# Designing a minibinder against a Listeria minor capsid protein

The target was a minor capsid protein from Listeria.

Target sequence: MRINMHATMGSSLSKKLDIALYEKAVGVTTERQVLASSSKTARYAPRKTSALANSFPASVHKVDATTWAYGSDREYAEIQEHTNRNKKGFVRKTIQEDTPVFKANLKSAVKRAAK

Starting binder sequence: SPESLAERIEALRERARARGGFPFFFLFVMSLDPDDPDDRARMRELEEEKEEAVGVDLDAGLAAIRRFAEDENDDVSVGEVAIILRKLVRLANQ

Structure prediction before any mutation:
């Protein structure tokens, strides 16, 4: 009647547990990063109106367990990103600066979760 | 047209959501114009590259995640890790 629990743990269940731990670690790390990056984008944004700057943190949302997004639905956000004399590339600057940090934090989180 | 900007961003957000990953897909949306043929071609190349990285083998996928965590010199993007992990979750739930 009883199935060999040890064999199940050693092949299928162990893999499922690892995947769940990795999913959680990636999700928590991604959430933390999107909050930090959206705030940094707001700080780099053109400040003539606070509406554009505030739209970045306000847009933070969860897409799925491992994916978060932020951006702006303001019509002029893309224009300012590409054309503003002093601030163009402020979203790109944020992403370029934060991608190495995010990657390092993901590596650390996954390494810790696998233990 | 100016009216299509919000629609273009939403289409790219939808695509990024389907492919997973932060912040690669968000940067992709803000730096690429889906009405520009060169940008569309680049988007397709990135999508195809990520689909090739996604295997159906649980062991290969787990090894890739572990290698990402352990190998400081790897060039696997954070978006690729997210895609592999989402595939692993689907396979584990079969």
């Amino acid at each position: 009647m009883r199935i060999n629990m040890h064999a199940t743990m050693g092949s299928s269940l162990s893999k499922k547990l690892d995947i769940a731990l990795y999913e959680k670690a990636v999700g928590v790390t991604t959430e933390r990063q999107v909050l930090a990056s959206s705030s940094k984008t707001a700080r780099y944004a053109p400040r003539k109106t606070s509406a554009l700057a505030n739209s970045f943190p306000a847009s933070v949302h969860k897409v799925d367990a491992t994916t978060w997004a932020y951006g702006s639905d303001r019509e002029y956000a893309e224009i300012q990103e590409h054309t503003n004399r002093n601030k163009k590339g402020f979203v790109r600057k944020t992403i370029q600066e934060d991608t190495p940090v995010f990657k390092a934090n993901l590596k650390s989180a996954v390494k810790r979760a696998a233990k | 047209s100016p009216e299509s900007l919000a629609e273009r961003i939403e289409a790219l957000r939808e695509r990024a959501r389907a492919r997973g990953g932060f912040p690669f897909f968000f940067l992709f949306v803000m730096s690429l114009d889906p009405d520009d043929p060169d940008d569309r071609a680049r988007m397709r190349e990135l999508e195809e590259e990520k689909e090739e990285a996604v295997g159906v083998d649980l062991d290969a996928g787990l090894a890739a995640i572990r290698r990402f965590a352990e190998d400081e010199n790897d060039d696997v993007s954070v978006g690729e890790v997210a895609i592999i992990l989402r595939k692993l979750v689907r396979l584990a739930n079969q």

All structures and outcomes here were computed from modelled interfaces, and none was measured.

## The binder's helices and the loop between helices 4 and 5

The first trial, Ile9Asn/Phe68Ala/Glu72Asp/Val78Ile, was predicted to bind far worse than the starting design, which remained the baseline. The variant could not be placed reliably on the target. Binder Phe68, in helix 4, had lain against the target's Lys103, Leu106 and Lys107, with Val78 from helix 5 sharing the first two. Lysine stems offer a greasy surface, so removing the ring plausibly emptied this patch, though the four mutations could not be separated.

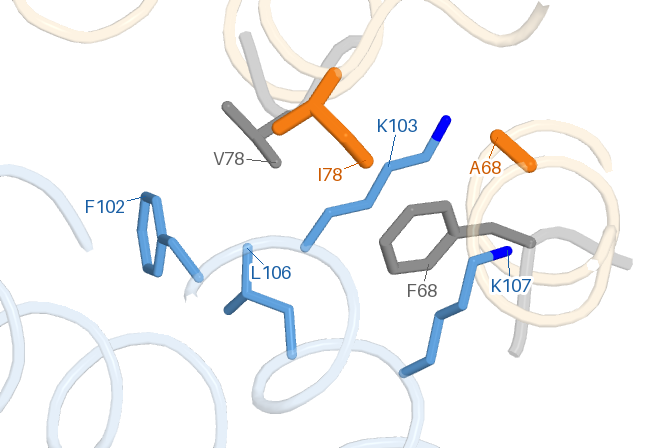
Val78Ile and Phe68Ala are overlaid on the earlier pose by target Phe102, Lys103, Leu106 and Lys107, with old side chains gray, new ones orange and target residues blue. The close-ups each come from a single predicted structure, whose polar contacts are dashed; a bond that most other predictions lack is treated as absent in the text.

The predicted effect of Arg13Asn/Leu27Tyr on binding was about neutral, and the baseline stayed. Binder position 13, in helix 1, had no lasting contact either way. Leu27, in helix 2, had touched the target's Ile95, whereas the tyrosine found no stable partner in a shifted pose. The contacts did not explain why that loss cost so little.

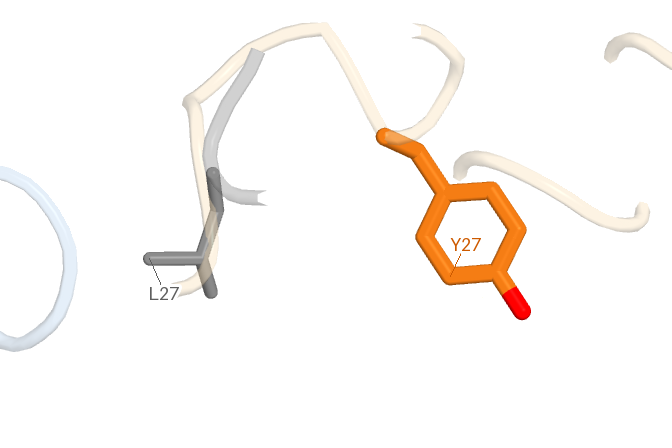
Leu27Tyr is shown with the old binder superposed on the new pose and no target residue near enough to draw.

The Arg13Gln/Leu88Glu variant's modelled grip was far looser than the baseline's, and no trustworthy pose emerged. Since binder Arg13 was not yet engaged, suspicion fell on Leu88 in helix 5, which had rested on the target's Ile19. A carboxylate is costly to bury against a hydrocarbon side chain.

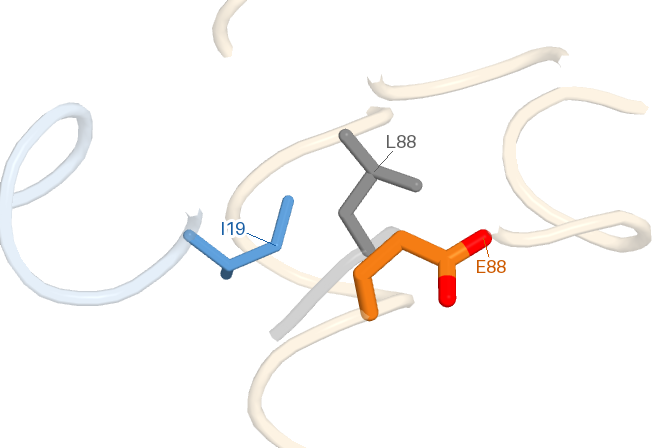
Leu88Glu is shown beside target Ile19.

Leu5Pro/Arg13Lys/Phe26Asp/Val76Ile was predicted to make the binder stick more tightly, and all four mutations entered the baseline. In the binder, Pro5 stayed off the interface, Ile76 kept the loop's backbone hydrogen bond to target Lys103, and Asp26 gave up the phenylalanine's contact with target Val91. The pose shifted, bringing Lys13 and Arg17 against the target's Glu78, the latter in a salt bridge. Binder Phe22 gained a backbone hydrogen bond with target Tyr70, and Pro23 met target Thr67. This broader engagement may have outweighed the lost aromatic contact, but no single mutation could be credited.

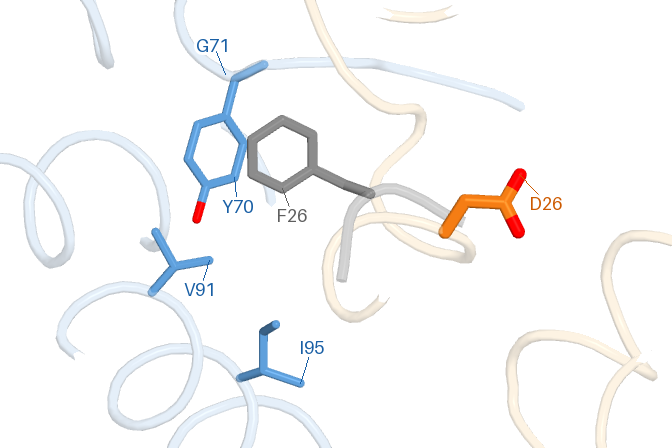
Phe26Asp is shown with target Tyr70, Gly71, Val91 and Ile95.

## Helices 2, 4 and 5

For Asp59Gln/Phe68Leu/Glu72Leu/Leu85Phe, expected binding was far weaker than the baseline's, with no dependable pose. Binder Asp59, in helix 4, had formed a salt bridge with target Lys15, which a neutral glutamine could not reproduce. Phe68 again lost its ring, while Glu72 had only grazed target Lys107. Leu85, in helix 5, had fitted among the target's Tyr22, Glu23, Val26 and Thr66, where phenylalanine may have been too bulky.

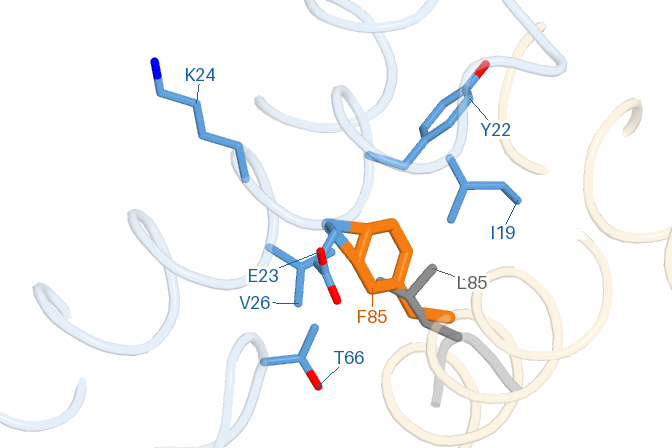
Leu85Phe is shown among target Ile19, Tyr22, Glu23, Val26 and Thr66.

With Phe24Asn/Asp59Asn in place, the baseline was predicted to remain the better binder. Phe24, in binder helix 2, had contacted the target's Gln33, Val34, Ser37, Tyr70 and Phe102, and its backbone had bonded to that of target Trp68. The small, polar asparagine held none of these, and neighbouring Phe22 and Pro23 lost contacts as the pose moved. Asn59 still reached target Lys15, but through a hydrogen bond instead of a salt bridge. Either loss could have mattered.

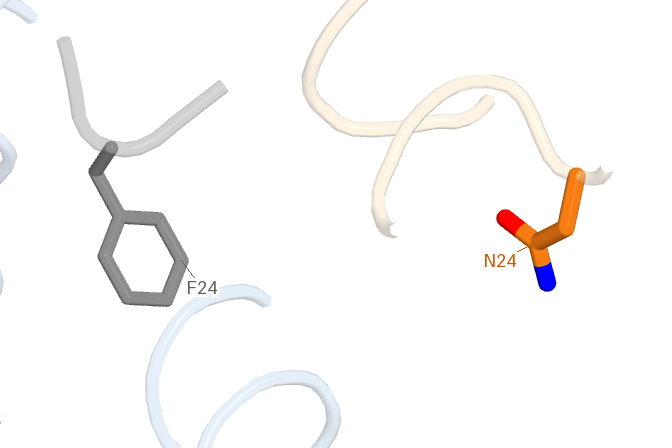
Phe24Asn is shown with the old binder superposed on the new pose and no target residue within drawing range.

The computed effect of Ser31Ala/Arg42Val/Arg66Val/Leu85Ile was negative. Binder Arg66, in helix 4, had made a salt bridge to target Asp18 and a hydrogen bond to target Tyr22, and valine could offer neither. Ser31, in helix 2, had touched the target's Glu81 and Arg92, whereas alanine merely brushed Glu78 in the altered pose. Ile85 kept all the leucine's partners and position 42 stayed clear of the target, so the lost polar contacts seemed the likelier cause.

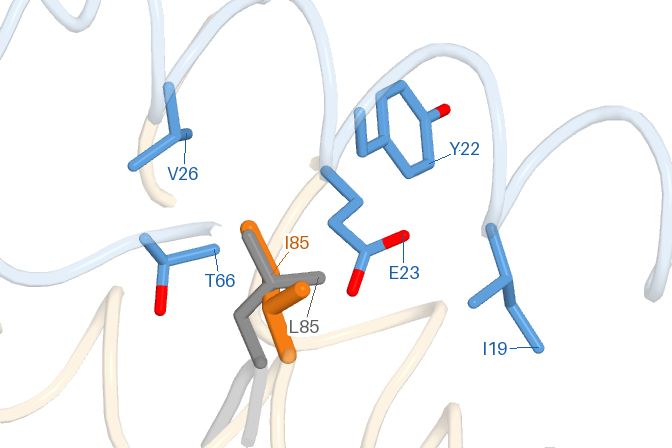
Leu85Ile is shown among target Ile19, Tyr22, Glu23, Val26 and Thr66.

The predicted grip of Phe68Ile/Arg86Leu was far looser than before, and its placement was uncertain. Binder Arg86, in helix 5, had paired with the target's Asp64 and hydrogen-bonded to Thr67, both impossible for leucine. Alanine, leucine and isoleucine at binder position 68 had now all accompanied large losses. That suggested the flat ring mattered beyond simple hydrophobicity, although it was never changed alone.

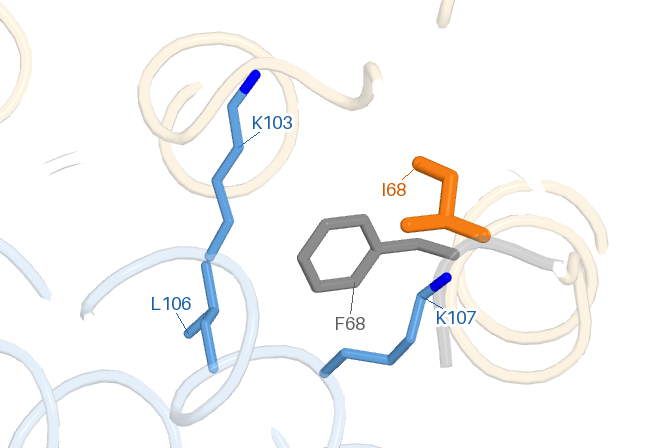
Phe68Ile is shown against target Lys103, Leu106 and Lys107.

## Helix 1 and the faces of helices 2, 4 and 5

Put simply, Lys13Arg/Phe28Met made the binder stick more tightly in the prediction, and both mutations were carried forward. Binder Lys13 had leaned on target Glu78, but the restored arginine formed a salt bridge with target Asp73, and Arg17 switched to that aspartate too. Met28, in helix 2, kept the phenylalanine's contact with target Ile95 and added Thr99. Binder Phe22 also gained the target's Ser72 and Tyr76, while Phe24 let go of Val34 and Ser37. Arginine's forked head suits a carboxylate and methionine's flexibility suits an uneven surface, so either could have helped.

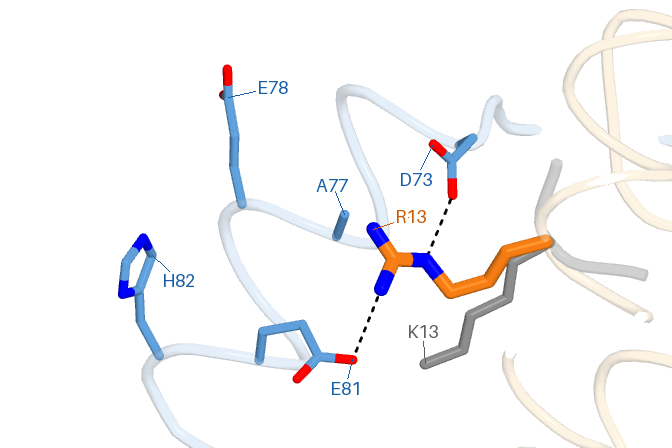
Lys13Arg is shown with target Asp73, Ala77, Glu78, Glu81 and His82.

For Leu62Phe/Arg66Leu, binding was expected to fall far below the new baseline's. In binder helix 4, Phe62 touched the same target residues as the leucine had: Lys15, Ile19 and Tyr22. Leu66, like valine earlier, lost the bonds to the target's Asp18 and Tyr22. Both helix 1 salt bridges to target Asp73 also disappeared. Keeping the hydrophobic contacts apparently did not make up for the missing charge pairs.

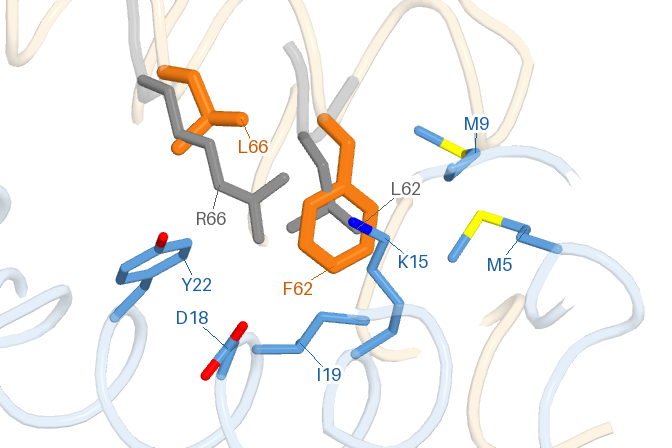
Leu62Phe and Arg66Leu are shown near target Lys15, Asp18, Ile19 and Tyr22.

Against Pro34Ala/Ala82Trp, the baseline was predicted to be the better binder. Loop position 34 had no regular target partner before or after. Ala82, in binder helix 5, had hardly reached target Thr66, whereas tryptophan lay against it and hydrogen-bonded to it. However, the pose shifted, and binder Arg13 and Arg17 lost their salt bridges to target Asp73. The local gain may have come at the expense of the fit elsewhere.

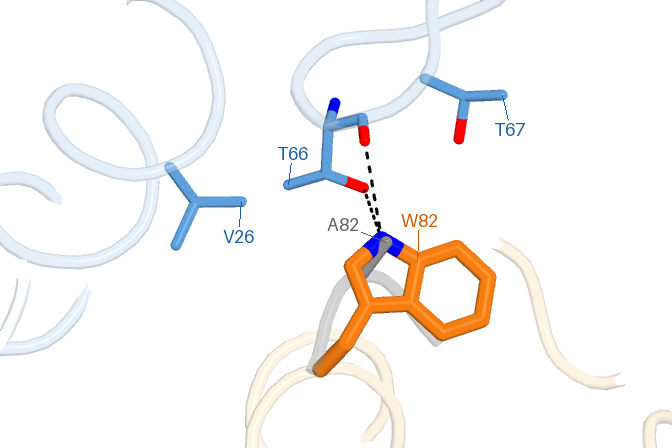
Ala82Trp is shown with target Val26, Thr66 and Thr67.

Arg13Asn/Ala69Glu had a strongly negative predicted effect and yielded no convincing pose. Binder Ala69, in helix 4, had sat against the target's Val110 and Lys111, and a glutamate may have been too large and polar beside the valine. Asparagine at position 13 had been tolerated earlier, when the arginine had no partner, but here it removed the charge that paired with target Asp73.

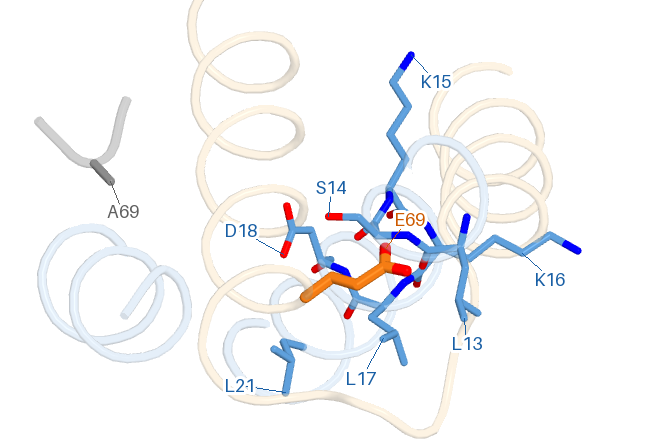
Ala69Glu is overlaid on the earlier pose, with target Leu13 through Asp18 and Leu21 drawn.

## Hydrophobic patches and their charged rims

The modelled grip of Ile65Leu/Val78Ala was looser than the baseline's. Leu65, in binder helix 4, still met target Tyr22, although the hydrogen bond from Arg66 to that tyrosine was lost. Val78 had spanned the target's Phe102, Lys103 and Leu106, while alanine reached only Phe102. Underfilling this patch was a reasonable explanation, though a subtler effect of the leucine remained possible.

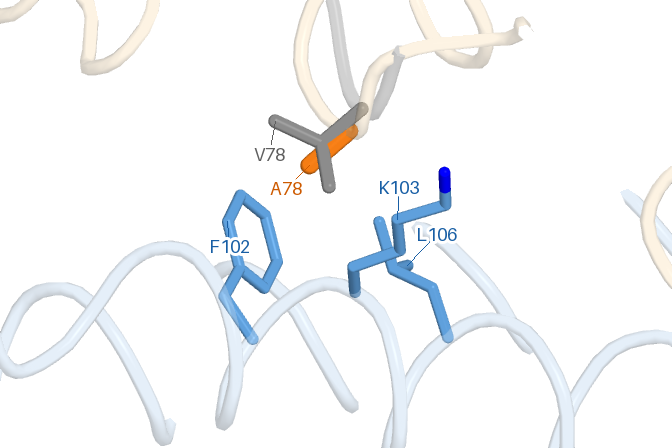
Val78Ala is shown with target Phe102, Lys103 and Leu106.

Arg13Lys/Phe22Glu/Met28Phe/Ala69Arg was predicted to make the binder stick far less tightly. Phe22, in the loop before binder helix 2, had lain along the target's Ser72, Asp73 and Tyr76 and bonded to the Tyr70 backbone. Glutamate kept none of this, perhaps repelled by Asp73. Lys13 and Phe28 also disengaged as the pose changed, though both had made contacts in an earlier baseline. Arg69 retained the target's Val110 and Lys111 and added Ala114 and a hydrogen bond to Tyr22, which evidently did not compensate.

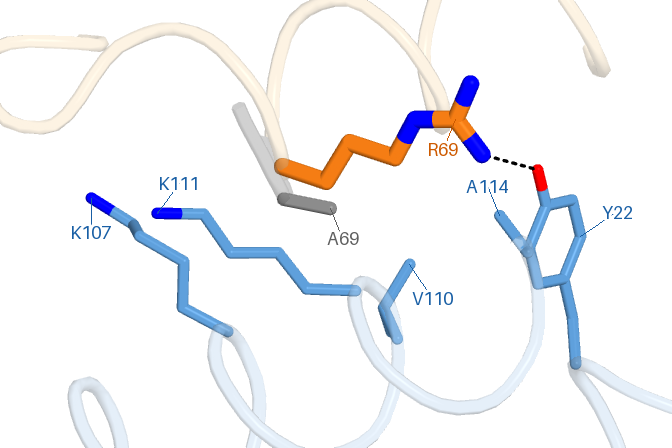
Ala69Arg is shown with target Tyr22, Lys107, Val110, Lys111 and Ala114.

Expected binding for Leu27Phe/Asp74Asn was far weaker than the baseline's. Binder Asp74, in the loop after helix 4, had bridged the target's Lys103 and Lys107, which the uncharged asparagine only skimmed. Phe27 traded the leucine's contacts with target Tyr70 and Ile95 for Phe102, and the shifted pose lost the salt bridges to target Asp73. Lost charge and added bulk were both plausible causes.

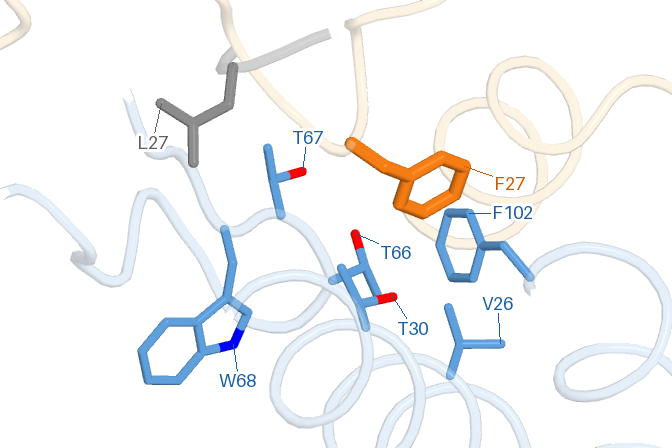
Leu27Phe is shown near target Val26, Thr30, Trp68 and Phe102, with the old binder superposed on the new pose.

Set against Arg13Asn/Phe24Ser/Leu32Asp/Val81Trp, the baseline was by far the better predicted binder. Binder Phe24 had nestled among the target's Gln33, Ile95, Asp98, Thr99 and Phe102, but serine only grazed Ile95. Asn13 lost target Asp73, and Asp32 lost the leucine's faint touch on target Arg92. In the rearranged pose, Trp81 in helix 5 reached the target's Val26, Leu106 and Val110. As with Trp82, new tryptophan contacts did not appear to offset the loss of established ones.

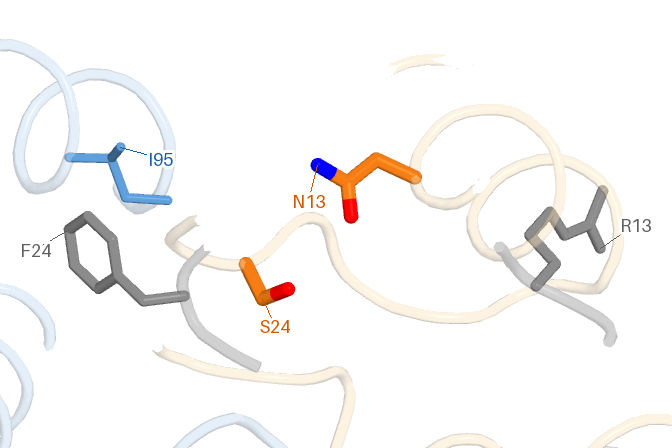
Phe24Ser and Arg13Asn are shown with target Ile95, the old binder superposed on the new pose.

## The whole interface

The best design was the baseline established by Lys13Arg/Phe28Met. It differed from the start by Leu5Pro/Phe26Asp/Phe28Met/Val76Ile, with position 13 back at arginine. It was predicted to bind far better than the starting design, through a confidently modelled interface.

Final binder sequence: SPESPAERIEALRERARARGGFPFFDLMVMSLDPDDPDDRARMRELEEEKEEAVGVDLDAGLAAIRRFAEDENDDISVGEVAIILRKLVRLANQ

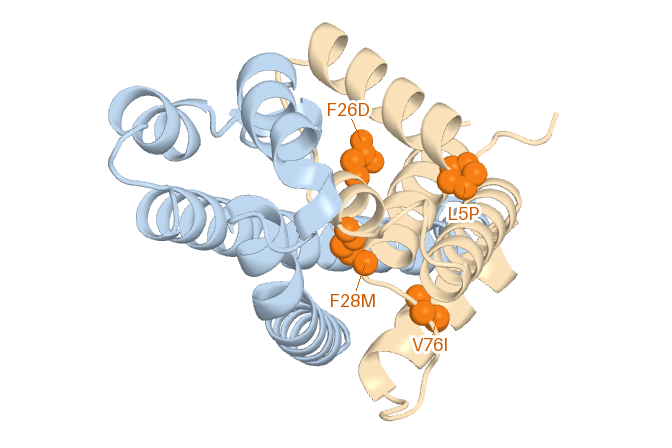
The final complex shows the target in pale blue, the binder in pale orange and side chains that differ from the start as orange spheres.

The predictions favored two hydrophobic regions on the binder, although every trial combined mutations and so left individual contributions inferred. In and just before helix 2, Phe22 lay by the target's Tyr76, while Phe24, Leu27 and Met28 gathered around its Ile95. On helices 4 and 5, Phe68 and Val78 covered target Lys103 and Leu106, with a small Ala69 against target Val110. Aliphatic side chains at binder positions 62, 65, 85 and 88 covered the target's Ile19 and Tyr22.

Around these regions, the models favored complementary charges: binder Arg13 and Arg17 for target Asp73, Arg66 for Asp18, Arg86 for Asp64, Asp59 for Lys15, and Asp74 for Lys103 and Lys107. They argued against neutralizing those pairs, removing the rings at binder positions 22, 24 and 68, placing acids against hydrophobic target residues, and adding bulk that won a local contact while helix 1 lost its hold.